A methionine on a short surface helix marks this site, with glutamates beside it and a loop bearing a phenylalanine nearby. The target is a molybdopterin-guanine dinucleotide biosynthesis protein B (MobB) domain-containing protein from Paenibacillaceae, and the binder is a nanobody. All structures and outcomes here are computed predictions, and none has been tested experimentally.

Target sequence: MPTSIIQIVGFKNTGKTTLTAALVKQLAEAGCRVGTVKHDGHDFDIDHPGTDTWQHREAGAHKIAITSPHRTAIMEQRPTPLNELLQQFREMDWVIVEGFKQERYPKIVLIRKEEDEALVMQLEQVVAVASWYPVSFDGLPVFTVEDSAGMAAWIREERGKGAFVLEEPT

Starting nanobody: QLQLVESGGGLVQAGGSLRLSCTASGSVNLMGWFRQGPGKEREFVAVIVWKSSTSYYVDSVKGRFTISRDNAKNTLYLQMNSLKSEDTAVYYCAAARMEGYALTRYWGKGTRVTVSS

Folding the sequences together gives this model.
């Protein structure tokens, strides 16, 4: 079964991380292998000053890996386009992408206030809305933000019909 | 293939009014207007949910612009009042139509609005 992809998008403070985590939980509990990708518009640091890998980075290493019996981390000192990142997730059943609003993968749009509804028109490949308040978009599925189980069930059903396929790279 | 045909652009003095029209060749779920000013990126102006007529606007046009539709003519309108030089742009009709499980977005070719001082 090819890897499926869905983006979770919305303006700041609409609950993207909360919904992403809830969907990951629902899909993992259903037996799916789940990856996530997040856009951060600012610098981030997952490593701590003084660790062995931090020292490798400070010395000028461009790509660093650390592995143990239970986990592996890989860090690269360059920006990576989303399509290239997604190549690293092809062994997953699902990849949930938090952010990257302008990318053209199937997406759930989070809305918290009426002005956020503009995103439903602005963005490509909107498949559903997750909303803090009652709203309708003429045949587009709308879920309350708390209904992660309903959203998870729906995206799995549509996947069974061939939706959300992560296409092979060109 | 859904087609969108815009009309109504032109030259108008500041404080004046224009009405844009956009006719869709088939059914739509949402329609709206975007604009692109000189040297700027395309920006959202207004959207209407087709069946309910519920509408939303960018803050800079609230109170001056009104989006509406005529269901019988399958036509979207933008009434632009109290025009300012900052409203000078190419205005694009946009539509979203549910095709399978996702909205597919369609664009018109644009109609030019020039607001002179």
């Amino acid at each position: 079964m090819p890897t499926s992809i869905i983006q979770i998008v919305g303006f700041k403070n609409t609950g993207k991380t909360t919904l992403t985590a809830a969907l990951v939980k629902q899909l993992a509990e259903a037996g799916c292998r789940v990856g996530t990708v997040k856009h951060d518009g600012h610098d981030f640091d997952i490593d701590h000053p003084g660790t062995d890998t931090w020292q490798h980075r400070e010395a000028g290493a461009h790509k660093i890996a650390i592995t143990s019996p239970h986990r592996t981390a890989i860090m690269e000192q360059r920006p990576t386009p989303l399509n290239e990142l997604l190549q690293q997730f092809r062994e997953m059943d699902w990849v949930i992408v938090e952010g990257f609003k302008q990318e053209r993968y199937p997406k759930i749009v989070l809305i918290r206030k009426e002005e956020d509804e503009a995103l439903v028109m602005q963005l490509e490949q909107v498949v559903a809305v997750a909303s803090w308040y009652p709203v309708s978009f003429d045949g587009l599925p709308v879920f309350t933000v708390e209904d992660s189980a309903g959203m998870a069930a729906w995206i799995r059903e549509e996947r069974g019909k061939g939706a959300f396929v992560l296409e092979e790279p060109t | 293939q859904l087609q969108l045909v815009e009309s109504g652009g032109g030259l108008v003095q500041a404080g004046g009014s224009l009405r844009l029209s956009c006719t869709a060749s088939g059914s739509v779920n949402l329609m709206g207007w975007f604009r692109q000013g000189p040297g700027k990126e395309r920006e959202f102006v207004a959207v209407i949910v087709w069946k309910s007529s519920t509408s939303y606007y960018v803050d800079s046009v609230k109170g001056r612009f009104t989006i509406s539709r005529d269901n019988a003519k399958n036509t979207l309108y933008l009434q632009m009042n109290s025009l300012k030089s900052e409203d000078t742009a190419v205005y694009y009709c946009a539509a979203a139509r549910m095709e399978g499980y996702a909205l597919t977005r369609y664009w018109g070719k644009g109609t030019r609005v020039t607001v002179s001082s």

Numbering runs sequentially along each chain and follows no antibody scheme. At the start, binder Leu30, Phe34 and Val47 gather around that methionine, target Met121. Each round alters the reference, meaning the best design so far, and is judged against it.

Round 1 makes p.Gly32Asn, at a binder glycine that only grazes target Met121. The modelled interface deteriorates sharply, and the starting design remains the reference. The variant cannot be placed reliably on the target, so there are no new contacts to read. Possibly there is no room for an asparagine this close to the methionine, or the nanobody needs glycine's backbone freedom here.

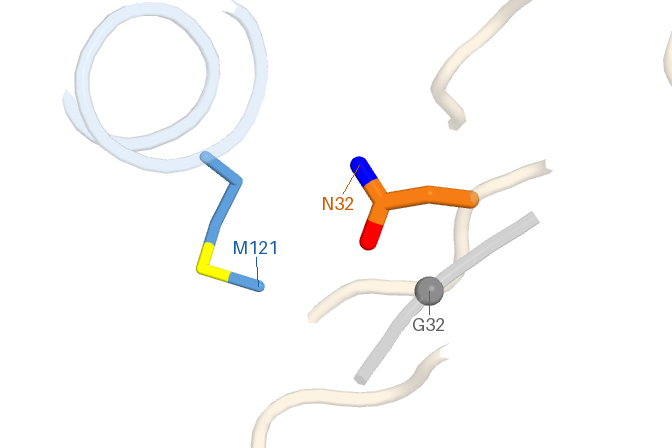
The substitution p.Gly32Asn beside target Met121, with the old side chain in gray, the new one in orange and the target in blue. The close-ups each come from a single predicted structure, whose polar contacts are dashed; the text follows the consensus of the predictions, so the two can differ.

In round 2, p.Met31Asp replaces the neighbouring binder residue, which also lies at the fringe of target Met121. The substitution is predicted to be neutral and is not kept. The aspartate rests against that methionine and the nanobody shifts: binder Leu30 and Phe34 lose their hold on it, while binder Tyr56 reaches target Glu115. The gains and losses may roughly cancel.

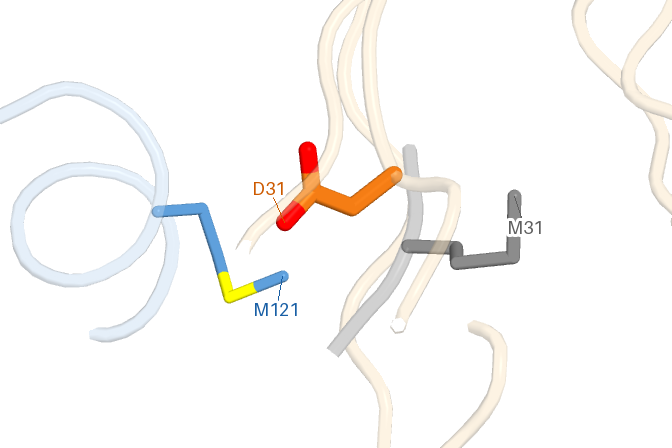
Binder p.Met31Asp, shown with target Met121.

Round 3 tests p.Lys51Asn. The binder lysine lies against target Asp138 and hydrogen-bonds to it through the backbone. The change is predicted to improve binding, and this variant becomes the reference. Asparagine preserves both contacts and adds a side-chain hydrogen bond to the aspartate, while binder Tyr56 moves from target Glu117 to Glu115. The extra bond may contribute, but so may simply shedding a long, flexible side chain that forms no salt bridge.

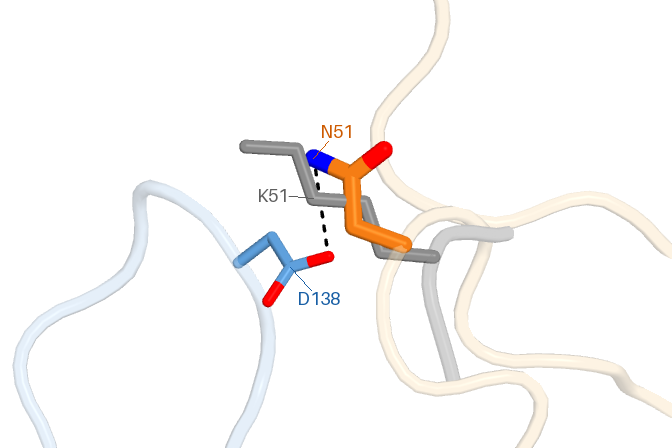
Binder p.Lys51Asn next to target Asp138.

Round 4 combines p.Leu30Met/p.Asn51Ser. In the reference, the leucine touches target Phe137 and the asparagine bonds to target Asp138. The modelled interface holds level, and neither substitution is carried forward. Methionine spreads across target Val120, Met121 and Phe137, while serine keeps the hydrogen bonds but loses the close packing with the aspartate. Both changes may be harmless, or one may offset the other.

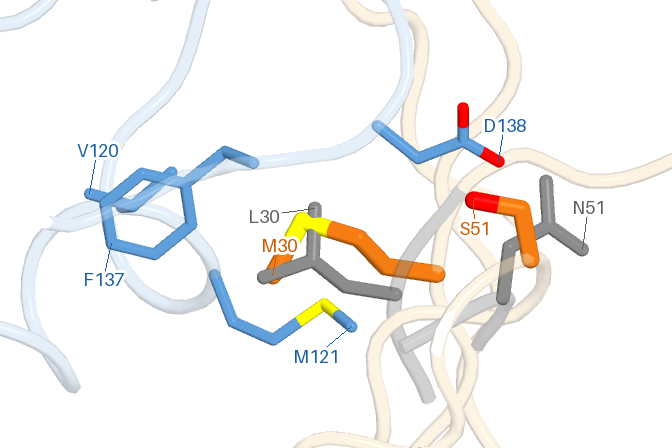
The pair p.Leu30Met/p.Asn51Ser with target Val120, Met121, Phe137 and Asp138.

Round 5 introduces p.Thr54Lys/p.Arg105Lys. The threonine has no consistent partner, whereas the arginine forms a salt bridge with target Glu124 and bonds to the backbone of target Gln122. Together the substitutions are predicted to stabilize the complex, and both enter the reference. Binder Lys54 forms salt bridges with target Glu114 and Glu117. Binder Lys105 retains the arginine's bridge and bonds to the backbones of target Met121 and Gln122. A new positive charge beside an acidic helix is a plausible explanation, although neither substitution is tested alone.

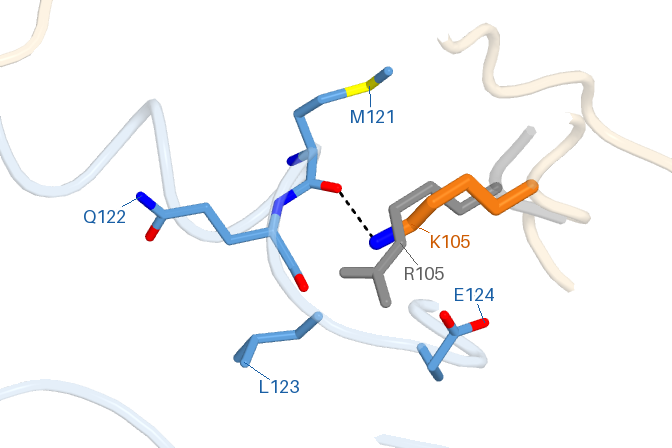
Binder p.Arg105Lys beside target Met121, Gln122, Leu123 and Glu124.

In round 6, p.Leu30Met/p.Lys105Asn changes a leucine now resting on target Val120, Met121 and Phe137, and the lysine paired with target Glu124. This combination is expected to hurt and is set aside. Methionine touches the same residues as leucine. Asparagine still finds backbone hydrogen bonds, to target Met121 and Leu123, but cannot form the salt bridge. Since p.Leu30Met also appears in the neutral pair of round 4, the lost charge is the likelier cause.

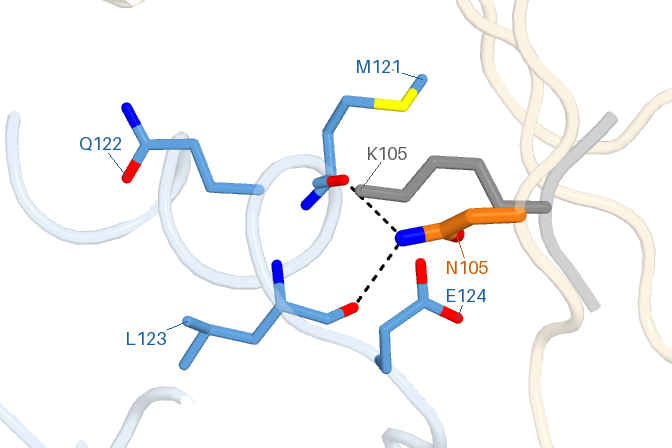
Binder p.Lys105Asn with the target stretch from Met121 to Glu124.

Round 7 exchanges two binder tyrosines through p.Tyr56Asp/p.Tyr101Arg. The first lies on target Glu114 and Glu117, hydrogen-bonding to the latter, and the second covers target Pro106, Val127, Ala163 and Phe164. The pair is predicted to be strongly deleterious, so the reference stands. Binder Asp56 brings a negative charge close to target Glu114. Binder Arg101 gains a salt bridge with target Glu158 but leaves most of the nonpolar patch. Repulsion and lost packing could each contribute.

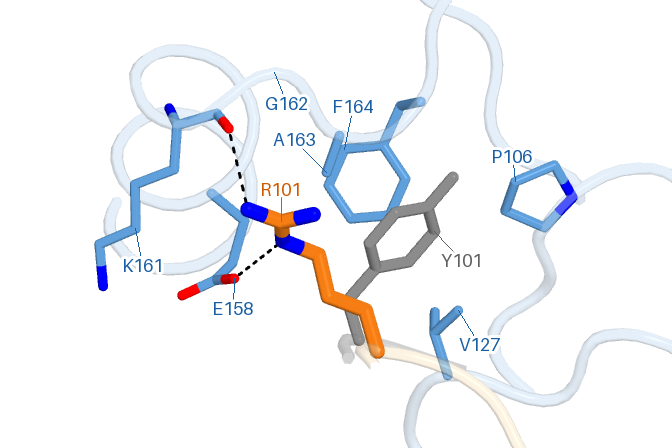
Binder p.Tyr101Arg among target Pro106, Val127, Glu158, Lys161, Ala163 and Phe164.

Round 8 makes p.Tyr101Ile alone, removing the ring from that same nonpolar patch. Predicted binding is essentially unchanged, and tyrosine stays in the reference. Isoleucine holds on to target Val127 and Phe164 and touches Glu158, while giving up Pro106 and Ala163. An aromatic ring therefore seems dispensable, provided a hydrophobic side chain still covers part of the patch.

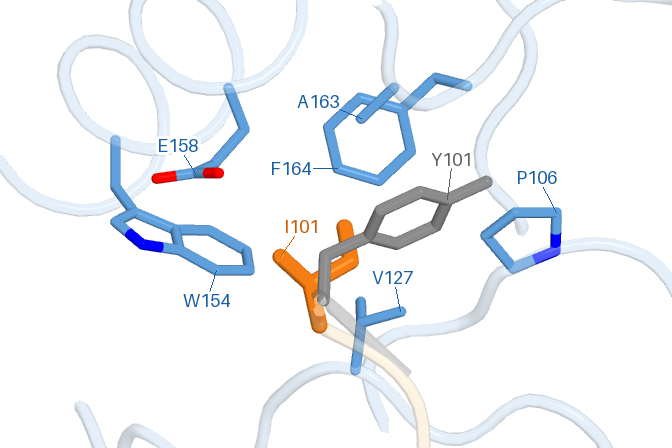
Binder p.Tyr101Ile with target Pro106, Val127, Trp154, Glu158, Ala163 and Phe164.

Round 9 applies p.Met98Leu/p.Leu103Trp. Both original residues lean on target Leu140, and binder Leu103 also makes a backbone-to-backbone hydrogen bond with target Val126. The modelled interface deteriorates severely, and the pair is dropped. Tryptophan keeps that bond and touches target Val120, Phe137 and Leu140, while binder Leu98 contacts target Gly139 in place of Leu140. The large indole may crowd a space suited to leucine, though its effect cannot be separated from the loss of the methionine.

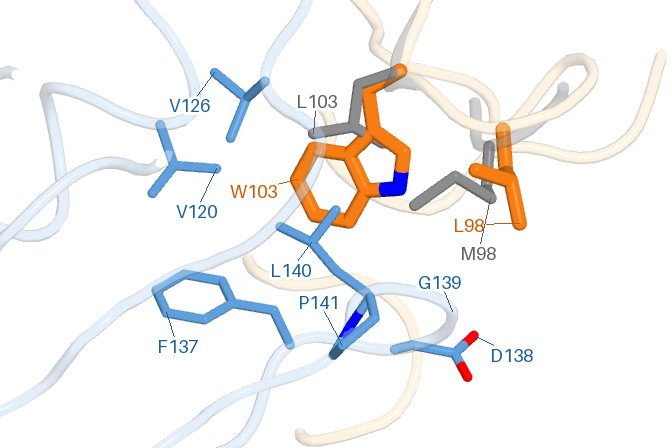
The pair p.Met98Leu/p.Leu103Trp with target Val120, Val126 and the loop from Phe137 to Pro141.

In round 10, p.Met31Ile/p.Leu103Ile alters the methionine that skims target Met121 and the leucine held against target Val126 and Leu140. The substitutions are predicted to destabilize the complex greatly, and neither is retained. No dependable binding arrangement emerges, so contacts cannot explain the result. Isoleucine branches next to the backbone and might disturb the local conformation at either position.

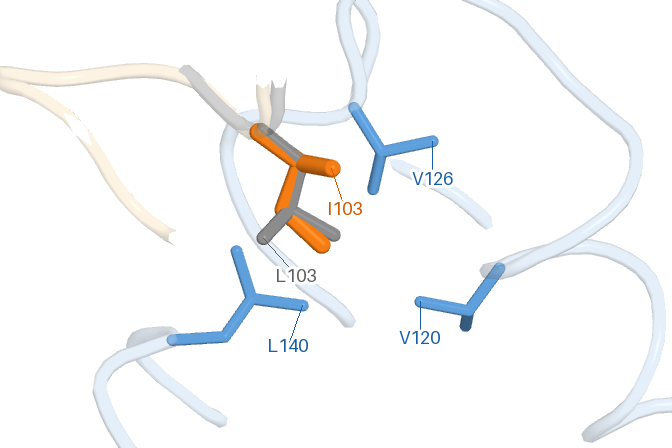
Binder p.Leu103Ile near target Val120, Val126 and Leu140.

Round 11 pairs p.Met98Val/p.Tyr101Phe, replacing the methionine on target Leu140 and the tyrosine on the patch around target Val127 and Phe164. The variant is predicted to impair binding, leaving the reference as it is. Valine touches target Gly139 and Leu140. Phenylalanine settles on target Glu158, Lys161, Gly162 and Ala163, away from Val127 and Phe164. Arginine also leaves those two residues, whereas the tolerated isoleucine keeps them. This suggests that they matter, although the valine may share responsibility.

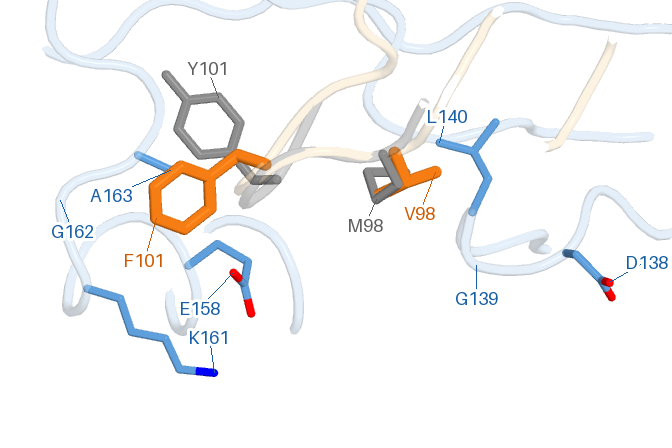
The pair p.Met98Val/p.Tyr101Phe with target Gly139, Leu140, Glu158 and Lys161 to Ala163.

Round 12 turns to p.Asn29Val, where the binder asparagine hydrogen-bonds to the backbone of target Asp138. The modelled interface improves, and valine joins the reference. It trades that bond for nonpolar contact with target Phe137. Elsewhere, binder Asn51 gains a hydrogen bond to target Ser136, and binder Tyr56 gains one to the backbone of target Glu114. Covering the phenyl ring may be worth more than a polar contact that competes with water, and the other adjustments may add to the benefit.

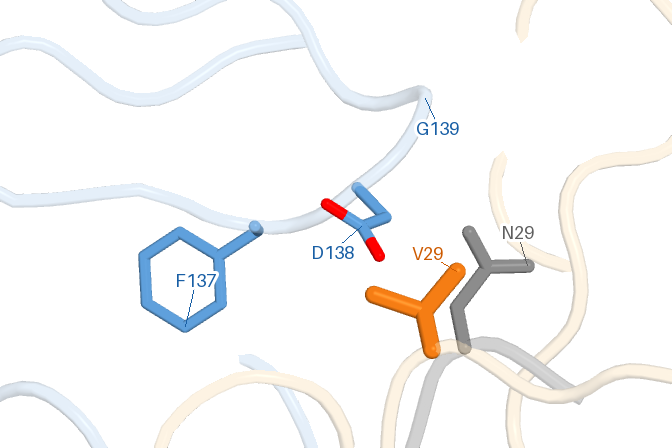
Binder p.Asn29Val beside target Phe137, Asp138 and Gly139.

Round 13 makes the single substitution p.Leu103Tyr, at the leucine nestled against target Val126 and Leu140. It is expected to hurt badly and is not adopted. Tyrosine maintains the backbone pairing and extends to target Val120 and Asp138, but binder Val29, Leu30 and Val49 all lose contact with target Phe137. The larger side chain appears to gain its own contacts by breaking up a hydrophobic cluster, consistent with the crowding suspected for tryptophan.

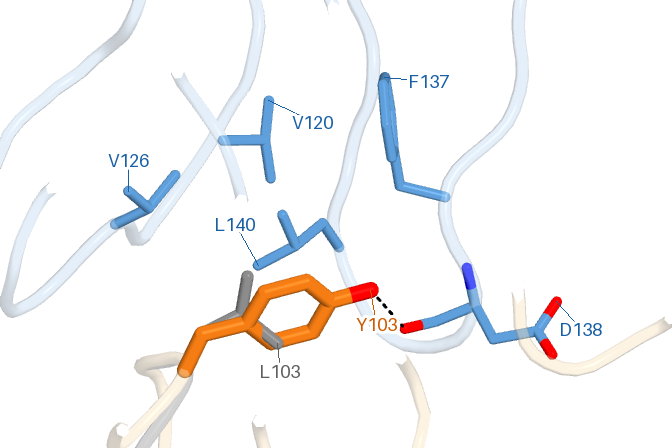
Binder p.Leu103Tyr among target Val120, Val126, Phe137, Asp138 and Leu140.

In round 14, p.Lys105Phe replaces the lysine that bridges to target Glu124 and bonds to the backbones of target Met121 and Gln122. The change is predicted to impair binding greatly, so lysine stays. Phenylalanine lies against target Met121 and Leu123 but makes none of those polar interactions. Backbone carbonyls at the end of a helix, with a glutamate alongside, probably call for a positively charged hydrogen-bond donor. That would also fit the milder setback in round 6, where asparagine supplies hydrogen bonds without the charge.

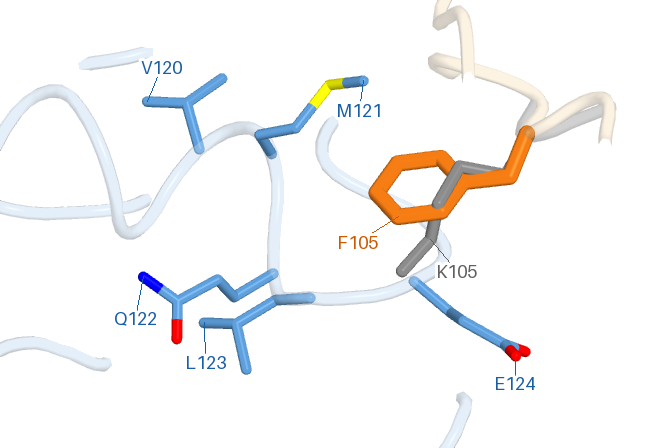
Binder p.Lys105Phe with the target segment from Val120 to Glu124.

Round 15 tests p.Tyr56Thr/p.Ala96Tyr. The original tyrosine spans target Glu114, Glu115, Glu117 and Ala118, while the alanine scarcely reaches target Met121. The pair is predicted to be highly deleterious and is discarded. Threonine keeps only the backbone bond to target Glu114 and contact with Glu115. Binder Tyr96 bonds to the backbones of target Met121 and Leu123, and binder Lys105 loses its own bond to that methionine. Reduced coverage of the helix, intrusion by the new ring, or both could be responsible.

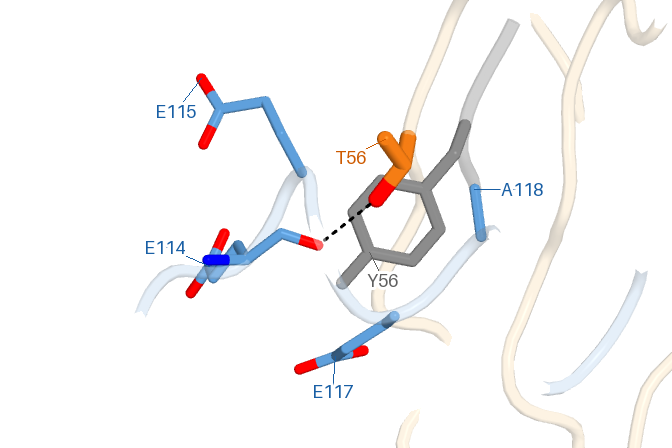
Binder p.Tyr56Thr against target Glu114, Glu115, Glu117 and Ala118.

Round 16 makes p.Asn51Ile, at an asparagine that now bonds to target Ser136 and rests on Asp138. The predicted effect is neutral, and the reference keeps asparagine. Isoleucine preserves the packing without the hydrogen bond. The gain in round 3 may therefore owe more to removing lysine than to any particular bond, although the surrounding design has changed since then.

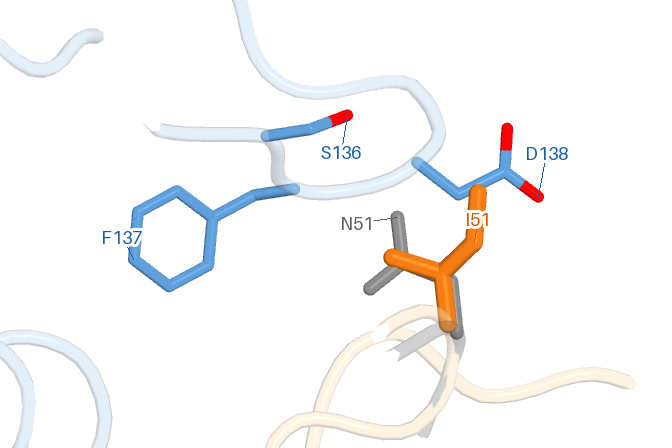
Binder p.Asn51Ile near target Ser136, Phe137 and Asp138.

The best design overall is the reference from round 12, carrying p.Asn29Val/p.Lys51Asn/p.Thr54Lys/p.Arg105Lys. Together these substitutions are predicted to improve binding greatly over the start, and the interface is modelled with confidence.

Final nanobody: QLQLVESGGGLVQAGGSLRLSCTASGSVVLMGWFRQGPGKEREFVAVIVWNSSKSYYVDSVKGRFTISRDNAKNTLYLQMNSLKSEDTAVYYCAAARMEGYALTKYWGKGTRVTVSS

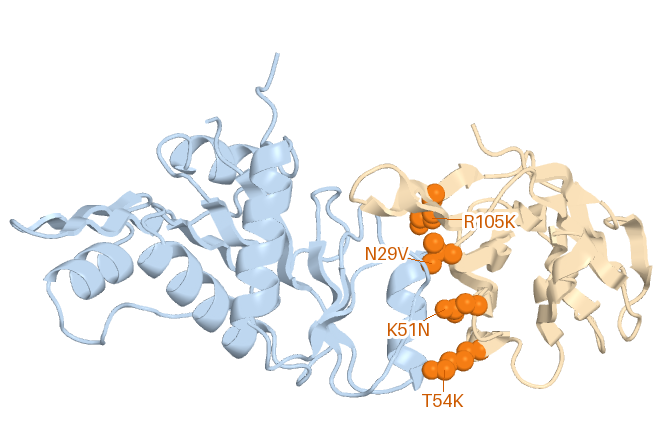
The whole final complex, with the target in pale blue, the binder in pale orange and the side chains that differ from the start as orange spheres.

For this target, the predictions favor a closely fitted hydrophobic centre flanked by positive charges. Binder Leu30, Phe34 and Val47 surround target Met121, and binder Val29, Leu30 and Val49 cover target Phe137. Binder Leu103 pairs with the backbone of target Val126 and joins binder Met98 on target Leu140. Along the acidic helix, the favored arrangement has a binder lysine at 105 facing target Glu124, another at 54 near target Glu117, and a tyrosine at 56 lying across the surface, though the evidence for 54 and 56 comes only from paired substitutions. Binder position 101 accepts tyrosine or isoleucine over target Val127 and Phe164, and position 51 tolerates several side chains shorter than lysine.

On the binder, the predictions argue against replacing Gly32 with asparagine, removing the charge at 105, or putting an aromatic ring at 103. Less directly, they also disfavor isoleucine at 103, an acid at 56 and bulk at 96. Extra contacts appear to be a poor trade when they disturb the packing around target Phe137 or the polar bonds at the end of the target's helix.